Researcher: The surface our nanobody covers is built mostly from beta strands and loops, on a HutD/Ves family protein from Pseudomonas sp.

The target sequence is: MSRVHVLQARGYPRMAWKNGGGFTEEIARDQGQGLDGFGWRLSIADIQASGAFSSFAGYQRIITVLQGDGMRLLVDGQPSRPLLPFDGFAFDGASEVDCQLEGNDTLLALDVQGRCCLIELDPR

The starting nanobody is: QVQLAETGGGLVQPGGARTLSCAASESIGGIVGRGWYRQAPGKPRELVAEILMILFIRYGDSLKGRFTISRDNAANTVNLQMNNLAPEDTALYYCNAKVLGRRELLEYWGQGTQVTVSS

This is the structural model for those sequences.
Amino acid sequence: MSRVHVLQARGYPRMAWKNGGGFTEEIARDQGQGLDGFGWRLSIADIQASGAFSSFAGYQRIITVLQGDGMRLLVDGQPSRPLLPFDGFAFDGASEVDCQLEGNDTLLALDVQGRCCLIELDPR
Amino acid sequence: QVQLAETGGGLVQPGGARTLSCAASESIGGIVGRGWYRQAPGKPRELVAEILMILFIRYGDSLKGRFTISRDNAANTVNLQMNNLAPEDTALYYCNAKVLGRRELLEYWGQGTQVTVSS
């Protein structure tokens, strides 16, 4: 039989971005307090305007669009493909990232300390 | 409710190979991660390999490139290929899935399958 553990956010409020373009709510992390010191952290962002993402040096950042019309990223000057709902995209947290919205979007973000190997996804 | 089932454990000679398989009882929506952990007697549970957000693989530090994780979407399994096994790889191997709930993370664990490498 499988065991289930529920990991809960510790009541951190929904945080507005400095540029006013969205809000972030942390869902879970493995350890630690504050803005660093975790091995992984899962959050949801509600993005309301095109603009820069904050940098997050020391982490790899993996995002997927949960809801909305999608977005396109410019990562260190390199445009991404259009990111539609349930598309995944990974980038270095230290990159300069700008997001271009097609409308309001909700995305899931996972920040993972250290290095990960990228794999190719099956076409779906 | 998702059920995770490990298969493929057993007794292995040093230098041998083994594939562990983890089946999920149903399709898992909202997957954040699927992977394998292990726990040897008297030691804390440690990461073996994990696929994160279907894009990234990470491995535990102690594996020296001997283990490979893959997924089979048609069979709804996540597999761990273990090569060049040594006595220190003896452990209970657990399948793990991390799944996004409404505003929470659900972490599912299998019962574990024993891999024993004879000394």

Modeller: Every structure and change in binding here is computed from predicted interfaces, not measured. Numbering runs sequentially along each chain rather than by an antibody scheme. Each variant is compared with its parent, the best design so far.

Researcher: Is binding better after L52->D in the nanobody's CDR2 loop and L100->I in CDR3, or not?

Modeller: Not. It's predicted to be worse. Neither the starting design nor this variant can be placed reliably on the target, so contacts offer no explanation.

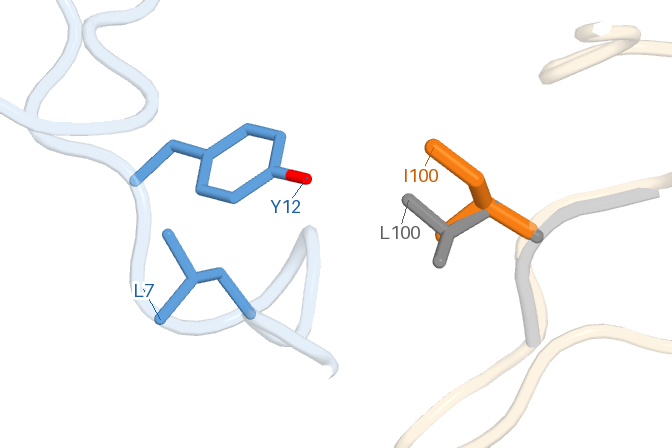
L100->I near target L7 and Y12, with the old binder laid onto the new pose, the old side chain gray, the new one orange and target residues blue. Dashes in these pictures mark polar contacts in a single prediction; a bond that most other predictions lack is treated as absent in the text.

Researcher: Is the binder improved by L52->Q and L55->K, both in CDR2?

Modeller: It appears not; predicted binding worsens. Polar side chains replace greasy leucines, which may remove useful hydrophobic surface, but the placement is still uncertain. The starting design remains the parent.

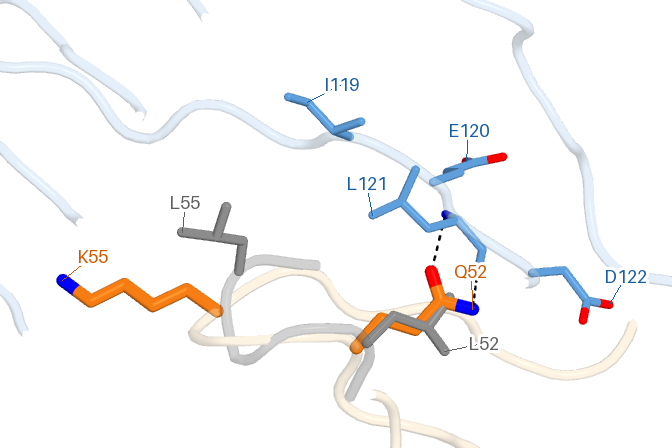
L55->K and L52->Q near target I119, E120, L121 and D122, with the old binder laid onto the new pose.

Researcher: Might the variant with V32->M in CDR1 and E107->N in CDR3 be expected to bind more poorly?

Modeller: Yes, poorer binding is expected. One mutation lengthens a hydrophobic side chain and the other removes a negative charge. Without a dependable structure, the cause stays open.

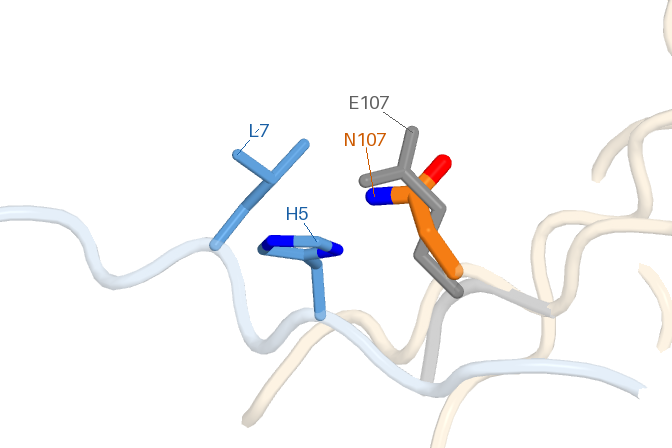
E107->N near target H5 and L7, with the old binder laid onto the new pose.

Researcher: Would G33->I in CDR1 with F56->M in CDR2 be a step backward?

Modeller: No, a predicted step forward, and the nanobody now settles into a defined position. Its I33 rests against target W40, while its M56 lies against target Q60, I62 and L118. Isoleucine supplies a greasy side chain where glycine has none, and flexible methionine may fit more easily than a rigid ring. Either could be responsible, and both enter the new parent.

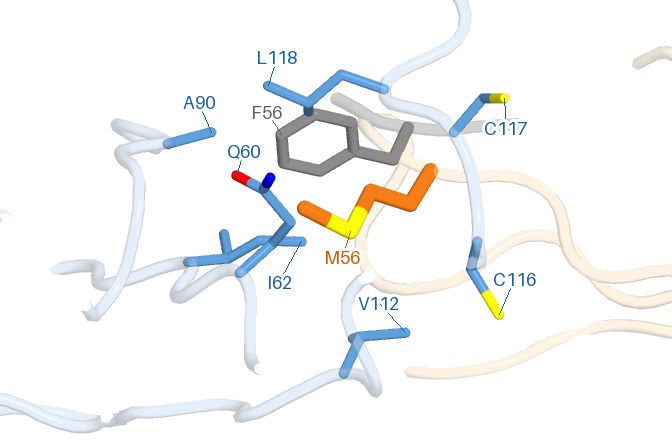
F56->M among target Q60, I62, A90, V112, C116, C117 and L118.

Researcher: Does I57->L in CDR2, together with L100->R, impair binding?

Modeller: Yes, predicted binding is severely impaired. In the parent, binder I57 touches target I119, and binder L100 meets target L66 and L108. The variant loses its defined position. A charge among those leucines is a plausible cause, though reshaping residue 57 may also matter.

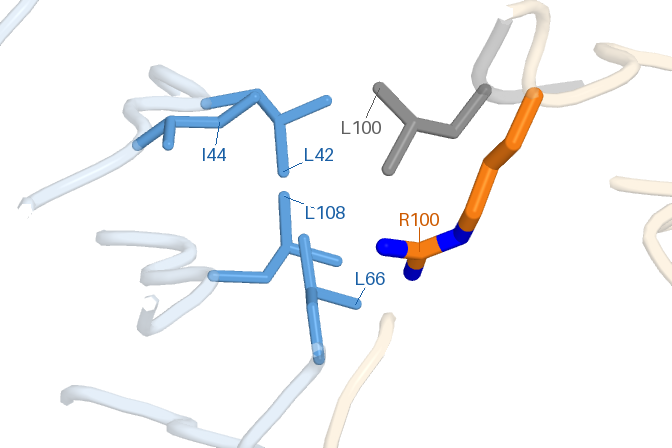
L100->R near target L42, I44, L66 and L108, with the variant laid onto the parent's pose.

Researcher: Is binding better after L105->F and Y108->I in CDR3, or not?

Modeller: Not. It's predicted to be far worse. The parent's L105 nestles among target L7, A28, W40 and L42, with a backbone hydrogen bond to that L7, and its Y108 covers target V4. The variant cannot be placed reliably. Phenylalanine may be too bulky there, or isoleucine a poor substitute for the tyrosine ring.

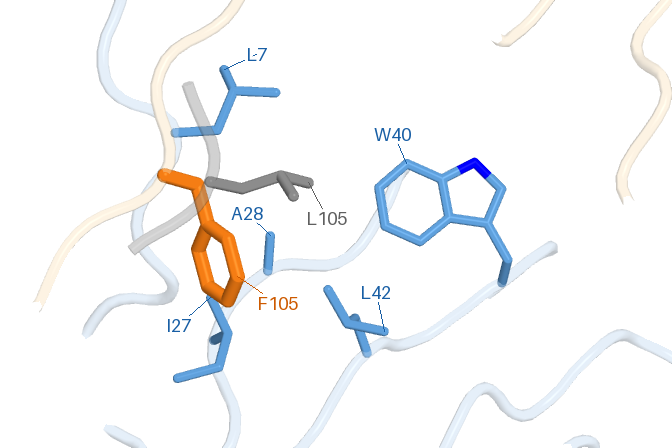
L105->F near target L7, I27, A28, W40 and L42, with the variant laid onto the parent's pose.

Researcher: Is the binder improved by G30->N in CDR1 and E104->V in CDR3?

Modeller: It appears so in the prediction, and this becomes the parent. Binder residue 30 goes from no lasting contact to grazing target F86. Binder residue 104 lies against target V6 before and after, and valine may suit that hydrophobic neighbor better than glutamate, though its effect isn't isolated.

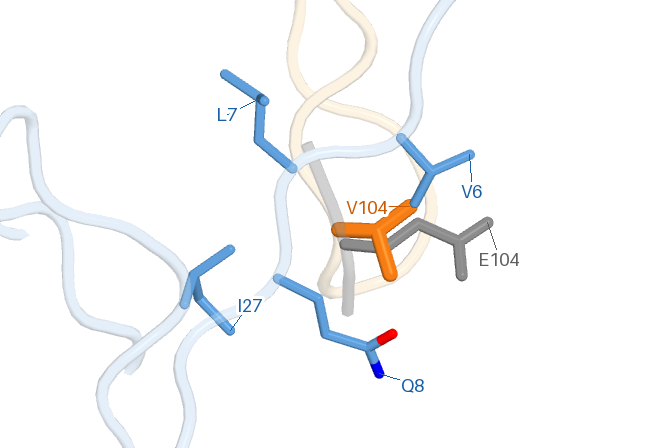
E104->V beside target V6, L7, Q8 and I27.

Researcher: Might the variant with I28->L in CDR1 and I54->N in CDR2 bind more poorly?

Modeller: No; it is expected to bind better, and both mutations are kept. Binder residue 28 has no persistent contact either way. The binder's I54 leans on target L121, whereas N54 only brushes target I119 and L121, and binder L106 loses touch with target V6. These contacts don't explain the gain.

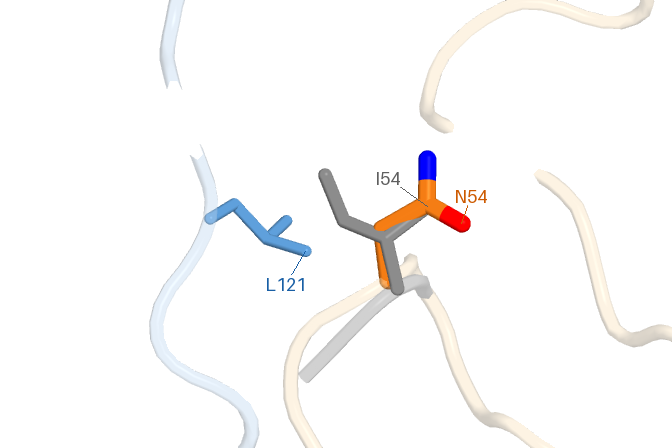
I54->N beside target L121.

Researcher: Would R34->I in CDR1 with G101->R in CDR3 be a step backward?

Modeller: No, a step forward in modelled binding, giving a new parent. Neither position steadily touches the target, before or after. Elsewhere, binder V32, L52 and M53 gain contact with target L42, I62 and I63 respectively, while binder I31, L52 and L55 leave target T64, W40 and L121. The benefit may be indirect, through how the loops sit.

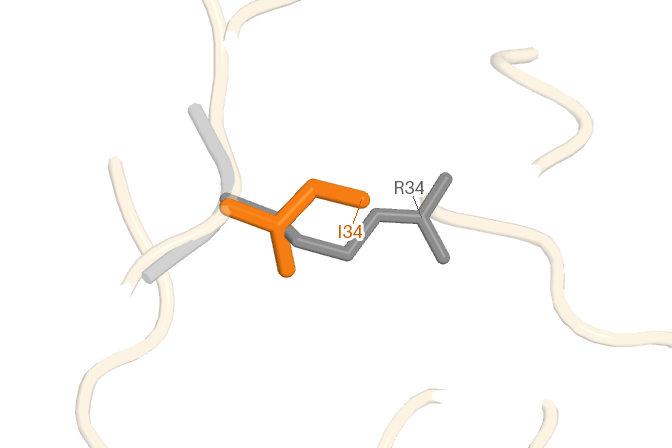
R34->I, with no target residue close enough to be drawn.

Researcher: Do L52->M and R58->I in CDR2 impair binding?

Modeller: Yes, predicted binding is greatly impaired. The parent's R58 hydrogen-bonds to the backbone of target G39 and Q113. Isoleucine keeps the packing against target V112 and C116, but its side chain cannot donate those bonds, a likely cost. Binder residue 52 also trades target I62 for W40, so the blame may be shared.

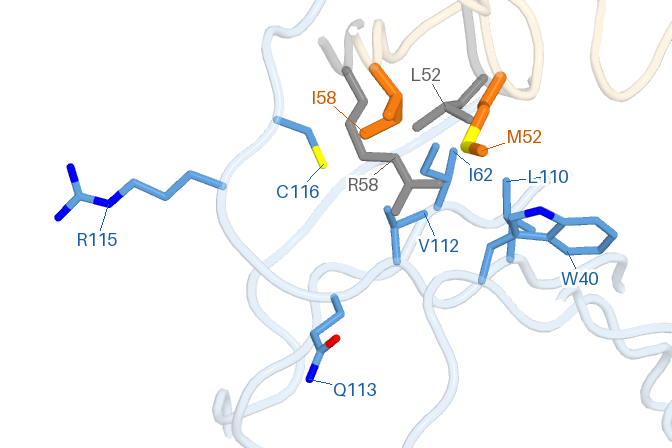
R58->I and L52->M among target W40, I62, L110, V112, Q113 and C116.

Researcher: Is binding better after Y59->M in CDR2 and L105->T, or not?

Modeller: Not. It's computed to be much worse. Binder residue 59 makes no stable contact in either form. Binder T105 keeps the backbone bond to target L7 but no longer reaches target W40, suggesting threonine is too small or polar. Other contacts go too, including binder R58's bond to target Q113.

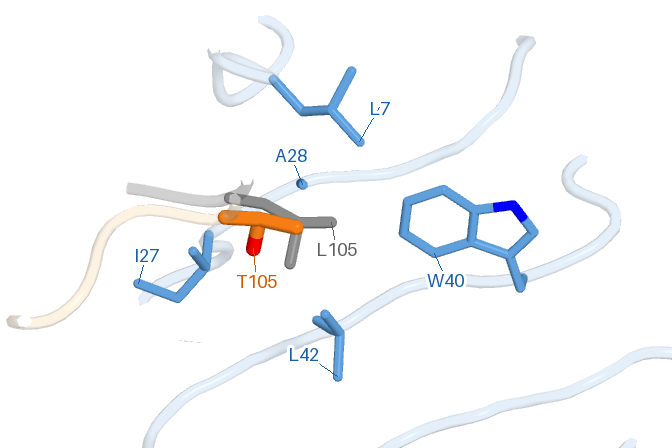
L105->T among target L7, I27, A28, W40 and L42.

Researcher: Is the binder improved by R58->W and E107->F?

Modeller: It appears not; modelled binding worsens. Binder W58 lies against target G39, W40 and V112 without arginine's hydrogen bonds. Binder F107 keeps its backbone bond to target H5 and adds contact with target W40, but binder K98 and L105 lose their packing against target L7, and binder R45 nears the like-charged target R3. The added aromatic surface apparently fails to compensate.

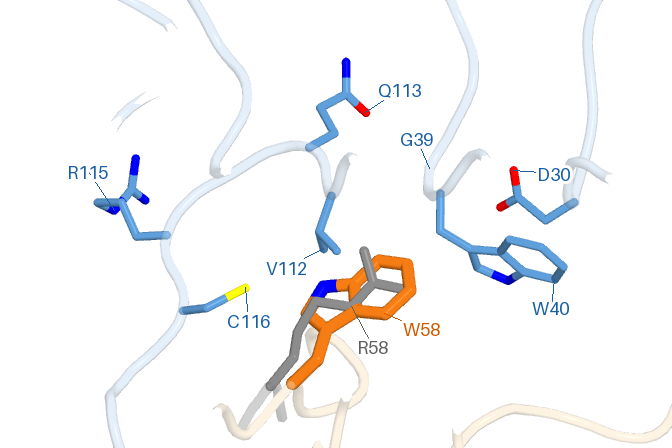
R58->W near target G39, W40, V112, Q113 and C116.

Researcher: Might the variant with I57->T and, in CDR3, L106->Y be expected to bind more poorly?

Modeller: No; predicted binding is similar, and the parent stays. Binder T57 preserves the backbone bond to target C117 and the contact with target I119, perhaps because threonine branches near the backbone as isoleucine does. Binder Y106 covers target V4 and V6, just like the leucine.

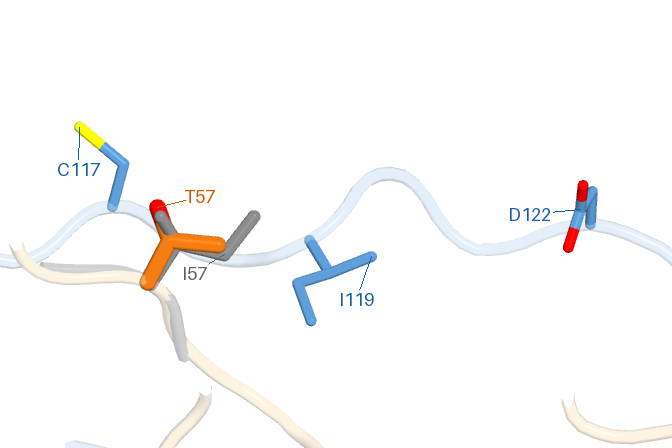
I57->T beside target C117, I119 and D122.

Researcher: Would I57->F with R58->Y be a step backward?

Modeller: Yes, predicted binding worsens. Binder F57 only skims target C117 and I119, and the backbone bonds from binder residues 57 and 55 to them disappear. Binder Y58 touches target C116 but lacks arginine's hydrogen bonds. The adjacent rings may disturb the pairing of the backbones.

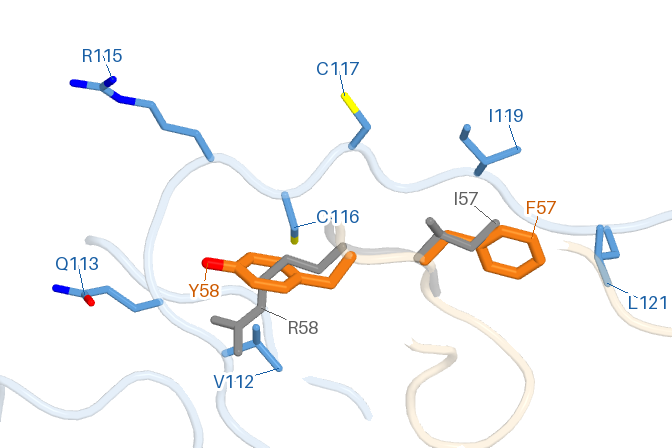
R58->Y and I57->F near target V112, Q113, C116, C117 and I119.

Researcher: Do L105->K and E107->R impair binding?

Modeller: Yes, heavily, according to the prediction. The parent's L105 and E107 pair their backbones with target L7 and H5, whereas the variant has no trustworthy placement. Lysine would bring a charge into leucine's hydrophobic seat, which is probably costly, and the charge reversal at binder position 107 may add to that.

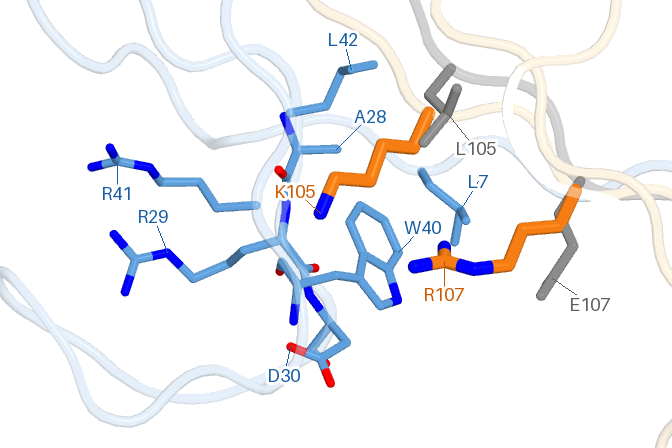
L105->K and E107->R near target L7, A28, W40 and L42, with the variant laid onto the parent's pose.

Researcher: Is binding better after L55->R and R58->F, or not?

Modeller: Not. It's predicted to be far worse. The parent's L55 tucks against target I62, G88, F89 and L118 and bonds to the backbone of target I119; R55 touches target D122 instead. Binder F58 meets target I62, L110 and C117 without arginine's hydrogen bonds. The whole nanobody shifts, and its I33 leaves target W40 and L110. Plausibly, losing these anchors together unseats it.

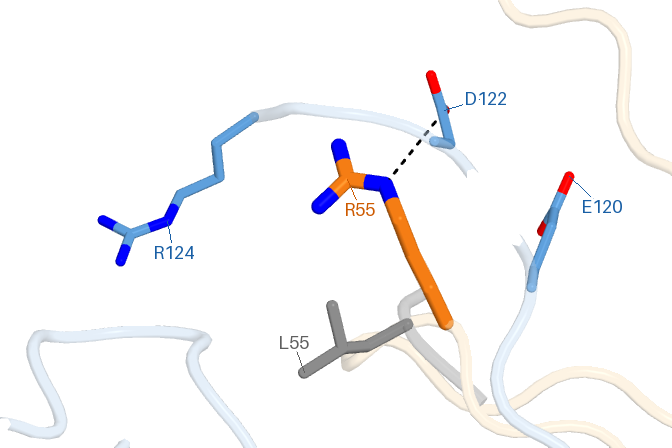
L55->R near target E120, D122 and R124, with the old binder laid onto the new pose.

Researcher: Is the binder improved by M56->L and I57->K?

Modeller: It appears not; computed binding worsens. Binder M56 reaches target I62, A90, C116, C117 and L118, of which leucine retains only I62. Binder K57 forms a salt bridge with target D122 but gives up the backbone bond to target C117 and the contact with target I119. The charge pair seems a poor exchange for that close fit.

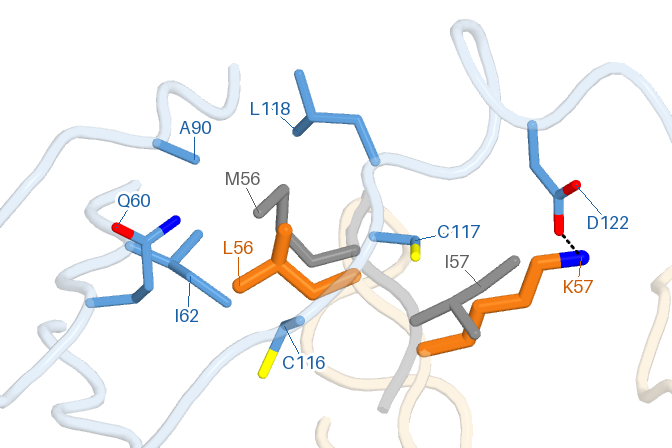
M56->L and I57->K among target I62, A90, C116, C117, L118 and D122.

Researcher: Might the variant with M56->W and E107->V be expected to bind more poorly?

Modeller: Yes, poorer binding is expected. Binder V107 keeps glutamate's contacts with target H5 and L7. Binder W56 spreads onto target Q60, R61 and V112, but binder L52 loses target I62 and V112, and binder R58 loses target C116. The large ring may crowd out its neighbors.

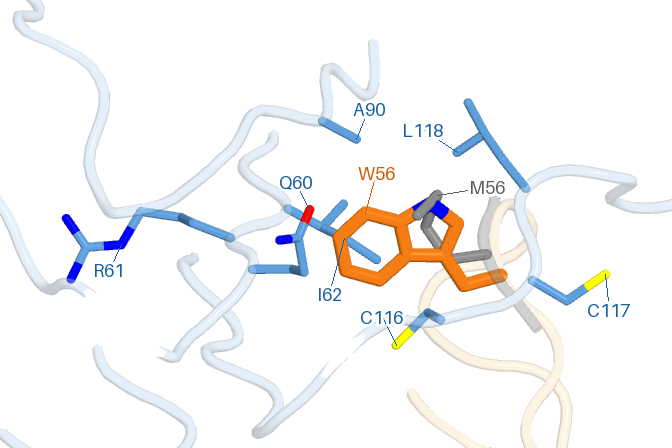
M56->W among target Q60, R61, I62, A90, C116, C117 and L118.

Researcher: Which design comes out best overall?

Modeller: The one carrying I28->L, G30->N, G33->I, R34->I, I54->N, F56->M, G101->R and E104->V. It is predicted to bind far better than the start, with moderate confidence in its interface.

Its sequence is: QVQLAETGGGLVQPGGARTLSCAASESLGNIVIIGWYRQAPGKPRELVAEILMNLMIRYGDSLKGRFTISRDNAANTVNLQMNNLAPEDTALYYCNAKVLRRRVLLEYWGQGTQVTVSS

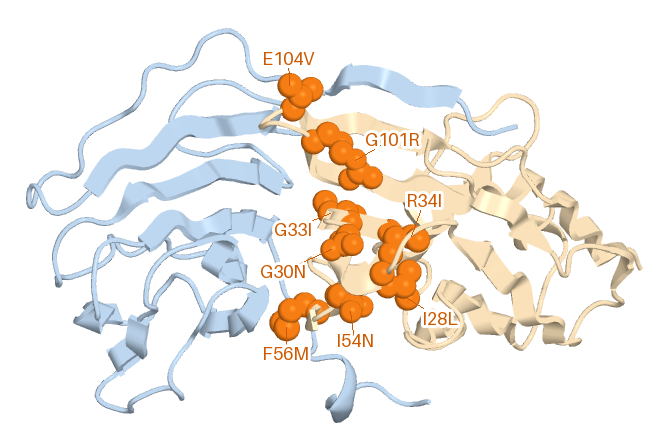
The whole final complex, with the target pale blue, the binder pale orange and side chains that differ from the start as orange spheres.

Researcher: What does this target want from a binder?

Modeller: The predictions favor backbone pairing surrounded by well-fitted hydrophobic side chains. Binder L105, E107 and W109 pair with target L7, H5 and R3, while binder L55 and I57 pair with target I119 and C117. Binder L52, M53, L55 and M56 gather around target I62, and binder I33 and L105 cover target W40. Binder R58 adds hydrogen bonds to the target backbone, and binder R103 a salt bridge to target E25.

Because the mutations come in pairs, preferences at single binder positions are inferences. The predictions favor leucine at 52, 55, 100 and 105, isoleucine at 33 together with flexible methionine at 56, a beta-branched residue at 57 and arginine at 58. Threonine at 57 with tyrosine at 106 is tolerated. They argue against positive charge at 55, 100 or 105, aromatic rings at 56, 57 or 105, and trading the hydrogen bonds of R58 for hydrophobic bulk.